Side-chain replacements in a nanobody against a Mobiluncus mulieris protein

Target sequence: MIIQVFAVPAVASWFDGFMRGWLKSAPHDILTMQTIAVPGSVAVPGVPVLPPRHLKLDSGAEQVVVFTPEITGEPGVGDLTSLVVSKVWRHGIQPVVALAMDTPLSRRQLAESGLSGVYLLAEQPNRSLEDWGKILGQTWHHD

Starting nanobody sequence: QVQLQESGGGLVQPGGSLRLSCAASGTPFIYTTRGWYRQAPGKERELVASIFSGDIANYAESVEGRFTISRDNVKNTLYLQMNSLKPEDTAMYYCRDFFYGSWGQGTQVTVSS

In silico complex, binder last:
């Protein structure tokens, strides 16, 4: 299975631990990341970035994951989750899950967002990125 | 953008070894996934191995234990060490960069007595 991660640059560092954890649950899966410079993002040394218009859904990806500090619900390019959901709606059918620090949105608003799952780091402050990767790999991997 | 150029393919006997190389142009970013695919005649292109950074690698079941993917970040070059080659490994081998979605032109590996 190919897992495509889209990340805000500030949280690109989540990928290493997340991937190690995912591979414990699904050792033959492939994880890849595109880092998207949404408005207000700050460049991180050594992290490549694409502008929002160049975000590209991999045709081989069967699962999409979004890394963002916050799910704001802002439409268009203002929220990476909104941008990614819109791309999947137009060009794919993959389930989209988000890993975020927090969100001001209610559970109902999240249920209406087009995200197949939402995982908030702030709700589990003692859980590592590796543990999150292991859990999501167990939950979302399929053969 | 990144441009990818494979080399090191050829004809080898069963049980032999080859080392494939993929030179990448541009700034060497290590925060990317790159990998090797292969396509045998009449088959779909399949993933063989991938590596994130310099040390987190993953392999297809069919090559695990025989093939080793590695990366030289100074040379911006991806490698595939192929040992214990079998006739079933005969294919065109492609290098891929997952950040840009770029492909190389491929290098042929033929395992035949």
């Amino acid at each position: 299975m190919i897992i495509q991660v889209f990340a805000v640059p500030a949280v690109a560092s989540w990928f290493d631990g997340f991937m190690r954890g995912w591979l414990k649950s699904a050792p033959h899966d492939i994880l890849t990341m595109q880092t998207i410079a949404v408005p207000g993002s700050v460049a991180v040394p050594g992290v490549p970035v694409l502008p929002p218009r160049h975000l590209k859904l991999d045709s081989g990806a069967e699962q999409v994951v979004v890394f963002t500090p916050e799910i704001t619900g802002e439409p268009g390019v203002g929220d990476l989750t909104s941008l990614v959901v819109s791309k999947v709606w137009r060009h794919g059918i993959q389930p989209v899950v988000a890993l975020a620090m927090d969100t001001p949105l209610s559970r109902r608003q999240l249920a209406e967002s087009g995200l197949s799952g939402v995982y908030l780091l702030a709700e589990q402050p003692n859980r590592s990125l590796e543990d999150w990767g292991k859990i999501l790999g167990q939950t979302w991997h399929h053969d | 953008q990144v441009q990818l150029q494979e080399s090191g393919g050829g004809l080898v006997q069963p049980g032999g070894s080859l080392r494939l190389s993929c030179a990448a142009s541009g700034t060497p970013f290590i925060y990317t996934t790159r990998g090797w695919y292969r396509q045998a005649p009449g088959k779909e292109r399949e993933l063989v191995a991938s590596i994130f950074s310099g040390d987190i690698a993953n392999y297809a079941e069919s090559v695990e234990g025989r093939f080793t993917i590695s990366r030289d970040n100074v040379k911006n070059t991806l490698y595939l060490q192929m040992n214990s080659l079998k006739p079933e490994d005969t294919a065109m081998y492609y290098c891929r960069d997952f950040f840009y979605g770029s492909w190389g032109q491929g290098t042929q590996v033929t395992v035949s007595s």

The target is the dinitrogenase iron-molybdenum cofactor biosynthesis domain-containing protein of Mobiluncus mulieris. Its site spans a helix (Ala12 to Leu23), a strand (Ile30 to Thr35) and loops around Pro27, Pro48 and Asp58. All structures and binding effects here are computed, not measured.

Numbering runs sequentially along each chain, without an antibody scheme. Residues belong to the binder unless marked as the target's, and CDR1 to CDR3 are its binding loops. Each variant is made from and compared with the parent sequence, the best design so far.

Should we expect p.Phe29Tyr/p.Gly101Ile to leave binding intact, or change it?

Result: Predicted binding changes greatly for the better, and both replacements are kept. In CDR1, Tyr29 rests on target Pro48 as phenylalanine did. In CDR3, Ile101 reaches target Lys56 and Asp58, where glycine had no steady contact. That added packing may explain the gain, but neither replacement is tested alone.

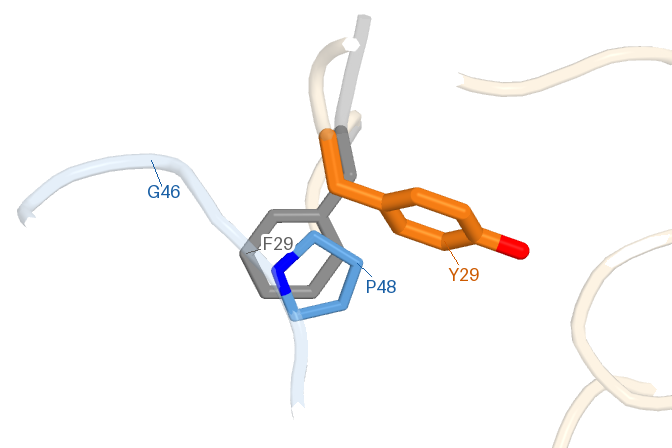
The p.Phe29Tyr replacement beside target Gly46 and Pro48, with the old side chain gray, the new one orange and target residues blue. Here and below, any dashes link polar atoms that lie close in one sampled model; the discussion ignores those that don't recur across predictions.

Does p.Asn58Ser bind more tightly or more loosely than the parent sequence?

Result: Far more loosely, by prediction. Asn58 in CDR2 hydrogen-bonds to the backbone of target Asp29, and with serine no reliable binding position emerges. Serine may be too short to reach this loop.

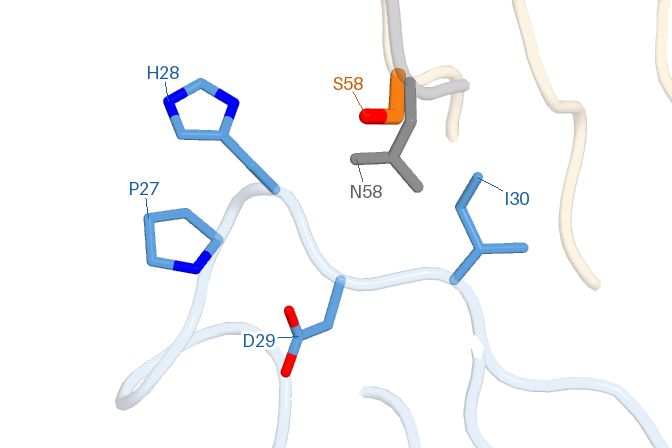
The p.Asn58Ser variant laid onto the earlier pose, near target Pro27, His28, Asp29 and Ile30.

Would p.Arg96His bind less well than the parent sequence?

Result: Yes, it is predicted to bind far less well. Arg96 in CDR3 forms a salt bridge with target Asp58, whereas the variant cannot be placed with confidence. Histidine, shorter and mostly uncharged, probably cannot sustain that pairing.

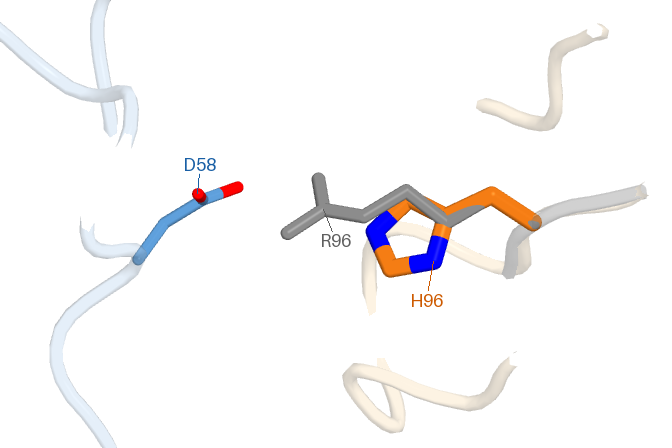
The p.Arg96His variant laid onto the earlier pose, near target Asp58.

Would swapping the parent sequence for p.Phe52Leu improve binding?

Result: Yes, an improvement is predicted, and Leu52 is carried forward. This CDR2 position keeps target Met19 and trades target Phe15 for target Ile30. Binder Tyr31 and Ser53 now meet target Phe15, and Tyr31 also gains target Asp16. The smaller leucine may let its neighbors settle against the helix, outweighing the loss of Asp55's salt bridge to target Arg20 and Ile56's packing on target Met19 and Arg20.

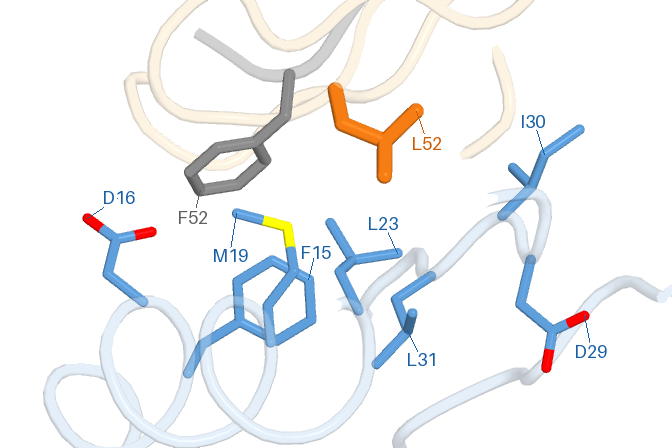
The p.Phe52Leu replacement among target Phe15, Asp16, Met19 and Ile30.

Does p.Pro28Ile/p.Tyr29Phe/p.Ser53Gly make this a weaker binder?

Result: Yes, weaker as modelled. Position 28 has no steady contact either way, and Phe29 adds target Met33. Gly53, however, gives up serine's hydrogen bond to target Asp16 and its packing against target Phe15 and Met19. That loss is a plausible cause, though nearby contacts also shift.

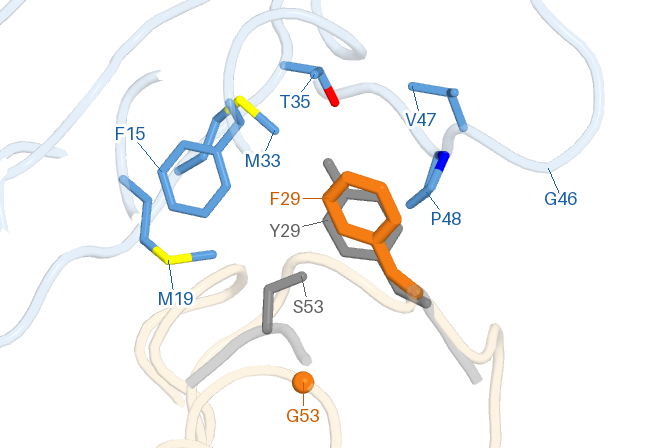
The p.Tyr29Phe/p.Ser53Gly replacements with target Phe15, Met19, Met33 and Pro48.

Should we expect p.Ile30Leu/p.Thr32Asn/p.Asn58Lys to preserve binding, or change it?

Result: Predicted binding changes for the better, and all three join the parent sequence. Unlike isoleucine, Leu30 lies against target Gly46, with a hydrogen bond between their backbones. Position 32 stays out of steady contact. Lys58 exchanges asparagine's contacts with target His28 and Asp29 for packing on target Leu23 and Ile30 and a hydrogen bond to the backbone of target Pro27. Its long carbon chain and polar tip seem suited to both jobs, although the credit cannot be divided.

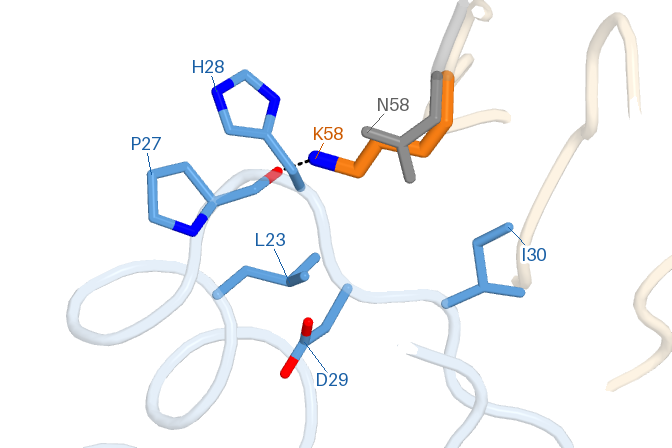
The p.Asn58Lys replacement beside target Leu23, Pro27, His28, Asp29 and Ile30.

Does p.Leu52Ile/p.Ile101Tyr bind more tightly or more loosely than the parent sequence?

Result: Much more loosely, according to the prediction. Ile52 retains target Met19 and Ile30. Tyr101 retains target Lys56 and Asp58, adds target Gln34 and hydrogen-bonds to target Gln4. These contacts do not explain the drop.

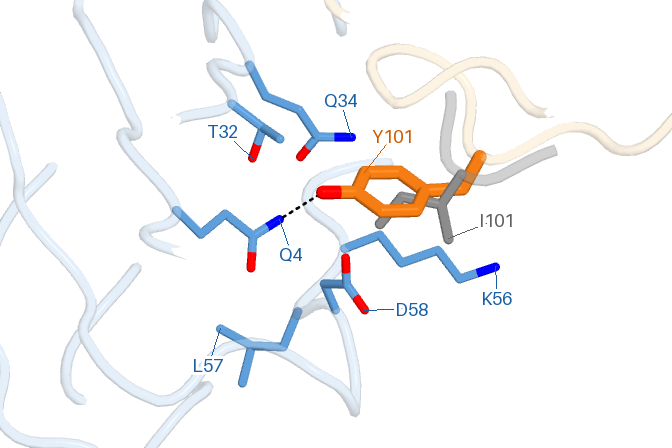
The p.Ile101Tyr replacement with target Gln4, Gln34, Lys56 and Asp58.

Would p.Tyr29Phe/p.Phe98Tyr/p.Tyr100Gln bind less well than the parent sequence?

Result: Yes, far less well in the model, and the nanobody sits differently. Position 29 leaves target Pro48, position 98 moves from target Thr32 to target Met101, and position 100 leaves target Leu50. Polar glutamine may be a poor substitute for a ring against leucine, but any of the three could contribute.

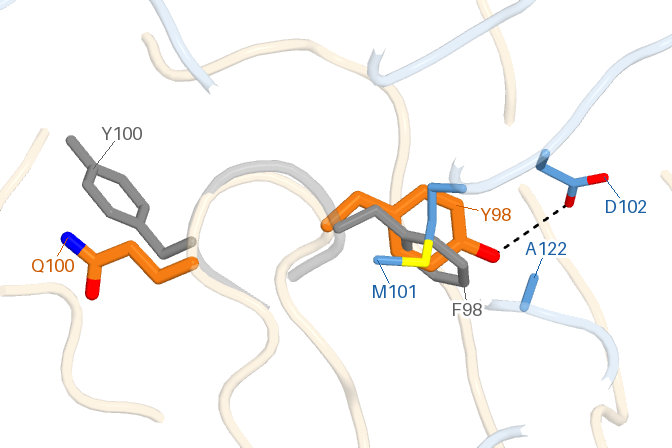
The p.Phe98Tyr/p.Tyr100Gln replacements near target Met101, Asp102 and Ala122, with the old binder laid onto the new pose.

Would adopting p.Leu52Phe/p.Ile101Gly improve binding?

Result: No, a large setback is predicted. Both positions return to their starting residues. Gly101 has no side chain to lay against target Lys56 and Asp58. Phe52 adds target Leu23, but its bulk may displace neighbors: Ser53 loses target Phe15, and Lys58 loses its bond to target Pro27.

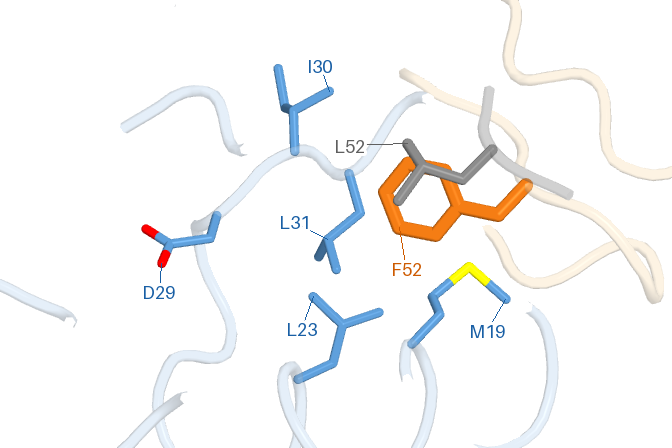
The p.Leu52Phe replacement among target Met19, Leu23 and Ile30.

Does p.Tyr31Phe/p.Thr33Leu/p.Phe99Tyr weaken the binder?

Result: Yes, computed binding is much weaker. In the parent sequence, Tyr31 nestles among target Ala12, Phe15, Asp16, Met33 and Val47, while Thr33 and Phe99 hydrogen-bond to target Leu31 and Gln34, respectively. The variant docks differently, with Phe31 disengaged, Leu33 on target Pro69 and Tyr99 on target Ala10. Disturbing several anchors together probably undoes the original fit.

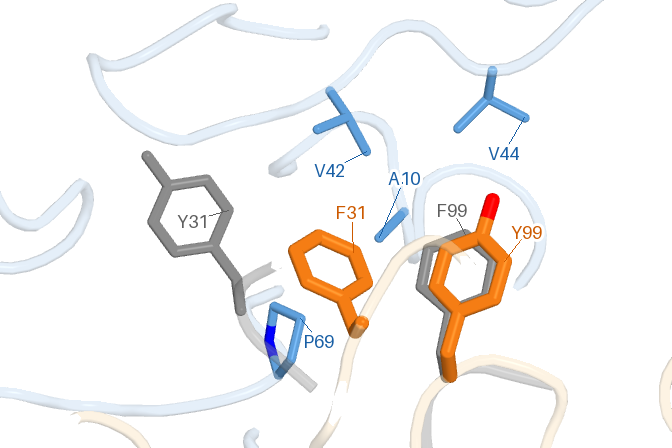
The p.Tyr31Phe/p.Phe99Tyr replacements near target Ala10, Val42, Val44 and Pro69, with the old binder laid onto the new pose.

Should we expect p.Leu30Arg to leave binding intact, or change it?

Result: Predicted binding stays about the same, and the parent sequence stands. Arg30 keeps leucine's packing and backbone hydrogen bond with target Gly46. A bond between backbones plausibly depends little on the side chain.

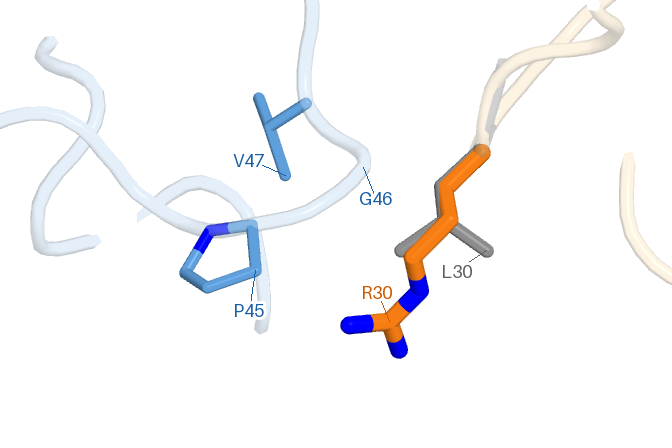
The p.Leu30Arg replacement beside target Pro45, Gly46 and Val47.

Does p.Tyr31Leu/p.Phe98Gln/p.Phe99Leu hold the target more tightly or more loosely?

Result: Far more loosely as modelled, and in another orientation. Leu31 keeps none of tyrosine's contacts, and Gln98 moves from target Thr32 to target Pro69 and Met101. Leu99 meets target Ala10, abandoning phenylalanine's place among target Gln34, Thr35, Pro48, Val49 and Leu50. The aromatic rings likely fill spaces that these smaller residues cannot.

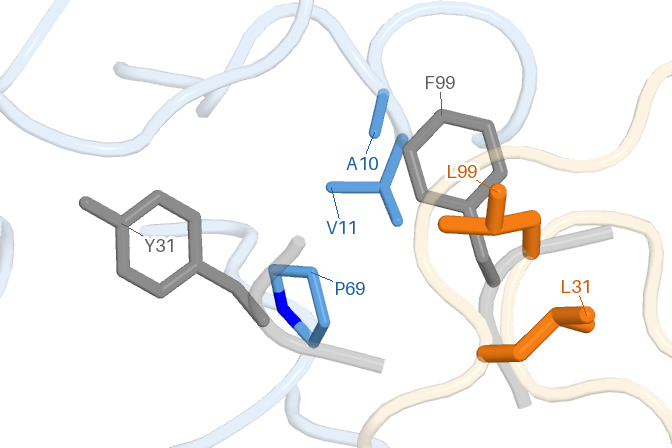
The p.Tyr31Leu/p.Phe99Leu replacements near target Ala10, Val11 and Pro69, with the old binder laid onto the new pose.

Would p.Leu30Ser bind less well than the parent sequence?

Result: No, it is expected to bind about as well, and Leu30 stays. Serine preserves the backbone pairing with target Gly46 and replaces leucine's packing with further hydrogen bonding to that residue. Again, the main chain appears to matter most.

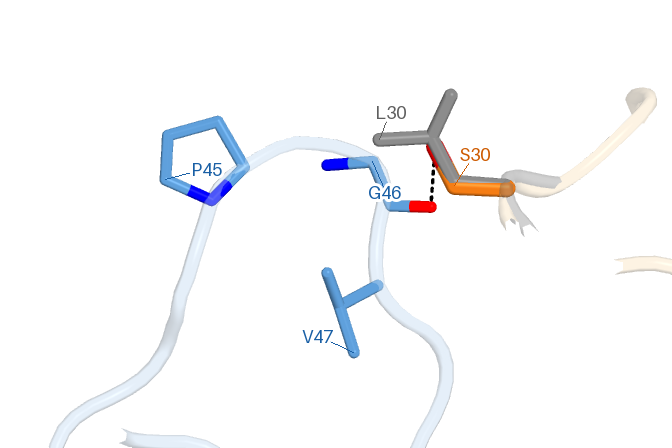
The p.Leu30Ser replacement beside target Pro45, Gly46 and Val47.

Would switching to p.Tyr29Phe/p.Leu52Phe/p.Gly54Ser improve binding?

Result: No, the prediction is a major setback. Phe29 adds target Val47, Phe52 adds target Leu23 and Leu31, and Ser54 grazes the target helix, where glycine had no steady contact. Meanwhile Leu30, Ser53 and Ile56 lose packing on target Gly46, Phe15 and Leu23, respectively. The ring at 52 may again gain contact at its neighbors' expense.

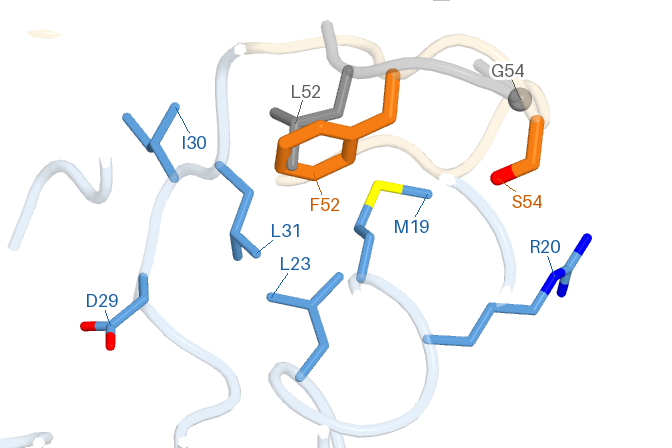
The p.Leu52Phe/p.Gly54Ser replacements with target Met19, Arg20, Leu23 and Leu31.

Does p.Tyr31Ser/p.Lys58Val/p.Arg96Leu make this a weaker binder?

Result: Yes, far weaker by prediction, with no dependable bound arrangement. The variant removes the ring against the target helix, the lysine reaching target Pro27 and the charge paired with target Asp58. Each CDR loses a likely anchor, so the individual costs are unclear.

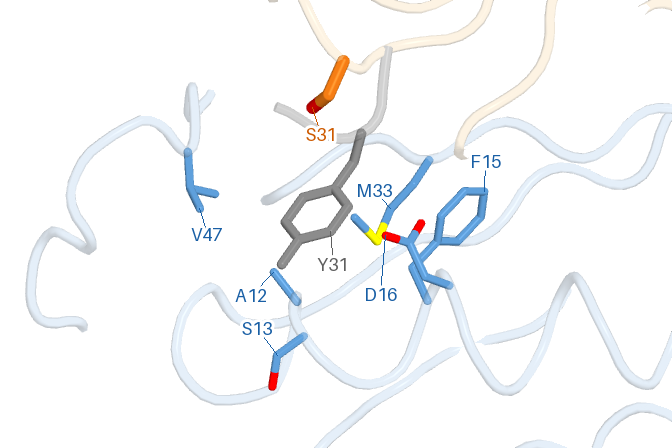
The p.Tyr31Ser replacement laid onto the earlier pose, among target Ala12, Phe15, Asp16, Met33 and Val47.

Should we expect p.Tyr29Phe/p.Leu52Ile to preserve binding, or change it?

Result: Predicted binding changes sharply for the worse. Phe29 adds target Met33 and Val47, while Ile52 keeps target Met19 but loses target Ile30. Binder Leu30 also parts from target Gly46, and Tyr31 from target Asp16. Isoleucine branches nearer the backbone than leucine and may fit poorly, though the missing hydroxyl at 29 could also matter.

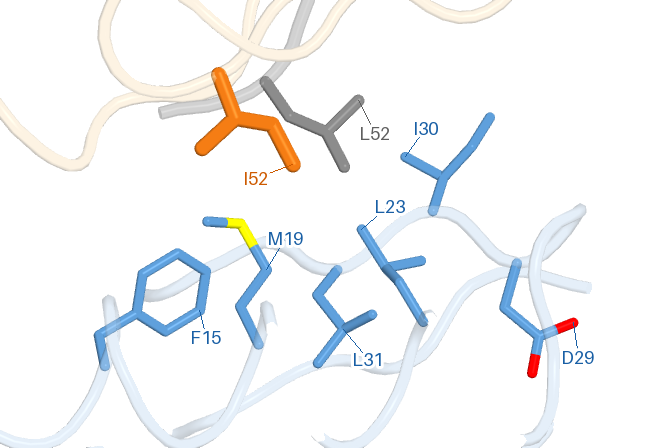
The p.Leu52Ile replacement among target Phe15, Met19, Leu23 and Ile30.

Does p.Tyr29His/p.Leu30Ser/p.Arg96Asn bind more tightly or more loosely than the parent sequence?

Result: Much more loosely, as computed. The nanobody shifts, and these positions leave target Pro48, Gly46 and Asp58 to merely brush target Gly40, Val42 and Met101. Since Ser30 alone is tolerated, suspicion falls on the lost salt bridge, and perhaps on His29.

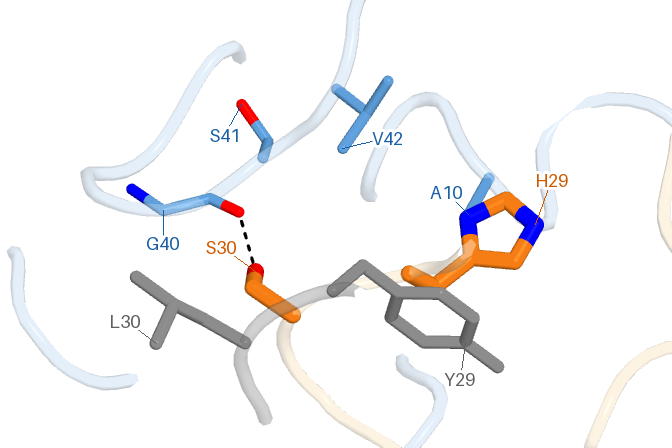
The p.Tyr29His/p.Leu30Ser replacements near target Gly40 and Val42, with the old binder laid onto the new pose.

Would p.Thr33His/p.Ser53Val bind less well than the parent sequence?

Result: Yes, it is predicted to bind less well. His33 hydrogen-bonds to target Thr32 in place of threonine's bond to the backbone of target Leu31. Val53 touches target Phe15 and Met19 but lacks serine's hydroxyl for target Asp16. Tyr31 also loses target Phe15 and Asp16, and framework Leu47 loses target Ile30, suggesting that one or both small polar residues help seat the binder.

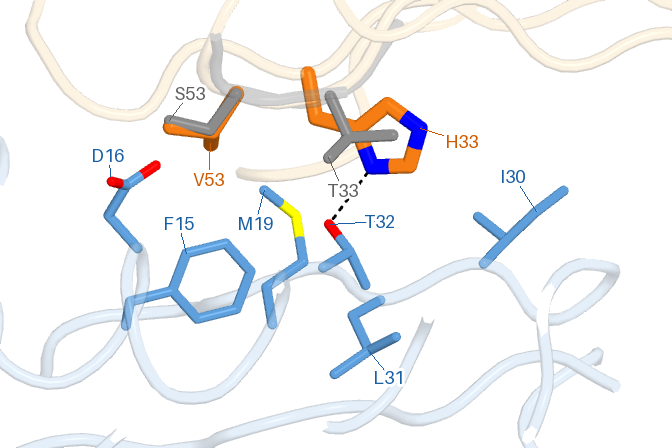
The p.Thr33His/p.Ser53Val replacements with target Phe15, Asp16, Leu31 and Thr32.

The best design overall is p.Phe29Tyr/p.Ile30Leu/p.Thr32Asn/p.Phe52Leu/p.Asn58Lys/p.Gly101Ile. Its interface is modelled with confidence, and it is predicted to bind far better than the starting nanobody.

Final sequence: QVQLQESGGGLVQPGGSLRLSCAASGTPYLYNTRGWYRQAPGKERELVASILSGDIAKYAESVEGRFTISRDNVKNTLYLQMNSLKPEDTAMYYCRDFFYISWGQGTQVTVSS

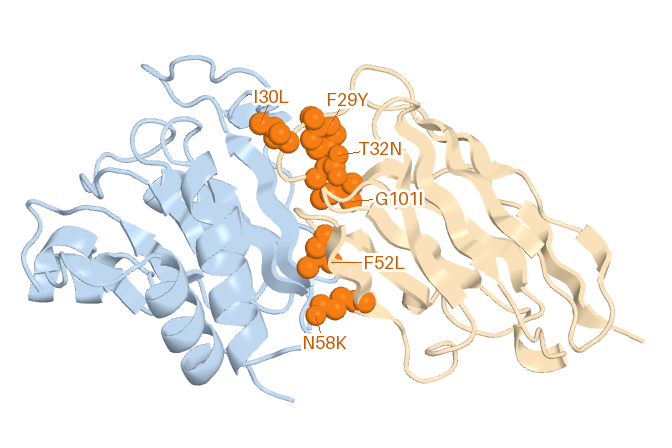
The whole final complex, with the target pale blue, the binder pale orange and side chains that differ from the start as orange spheres.

The predictions favor a binder that spans the target's helix, strand and loops with all three CDRs. Single replacements give the clearest preferences: arginine at 96 for target Asp58, leucine over phenylalanine at 52 for target Met19 and Ile30, and more reach than serine offers at 58, where the best design has lysine.

Grouped replacements suggest keeping aromatic Tyr31 against the target helix, Tyr29 on target Pro48, and Phe98, Phe99 and Tyr100 across the target strand and adjoining loop. They also favor small hydroxyl-bearing residues at 33 and 53, for target Leu31 and Asp16, and isoleucine at 101 against target Lys56 and Asp58. Position 30 accepts leucine, arginine or serine, each keeping its backbone bond to target Gly46.

The predictions argue against removing the charge at 96, shrinking the aromatic anchors, or placing phenylalanine or probably isoleucine at 52. Extra contact at one position is not enough to improve modelled binding, particularly when neighboring residues lose theirs.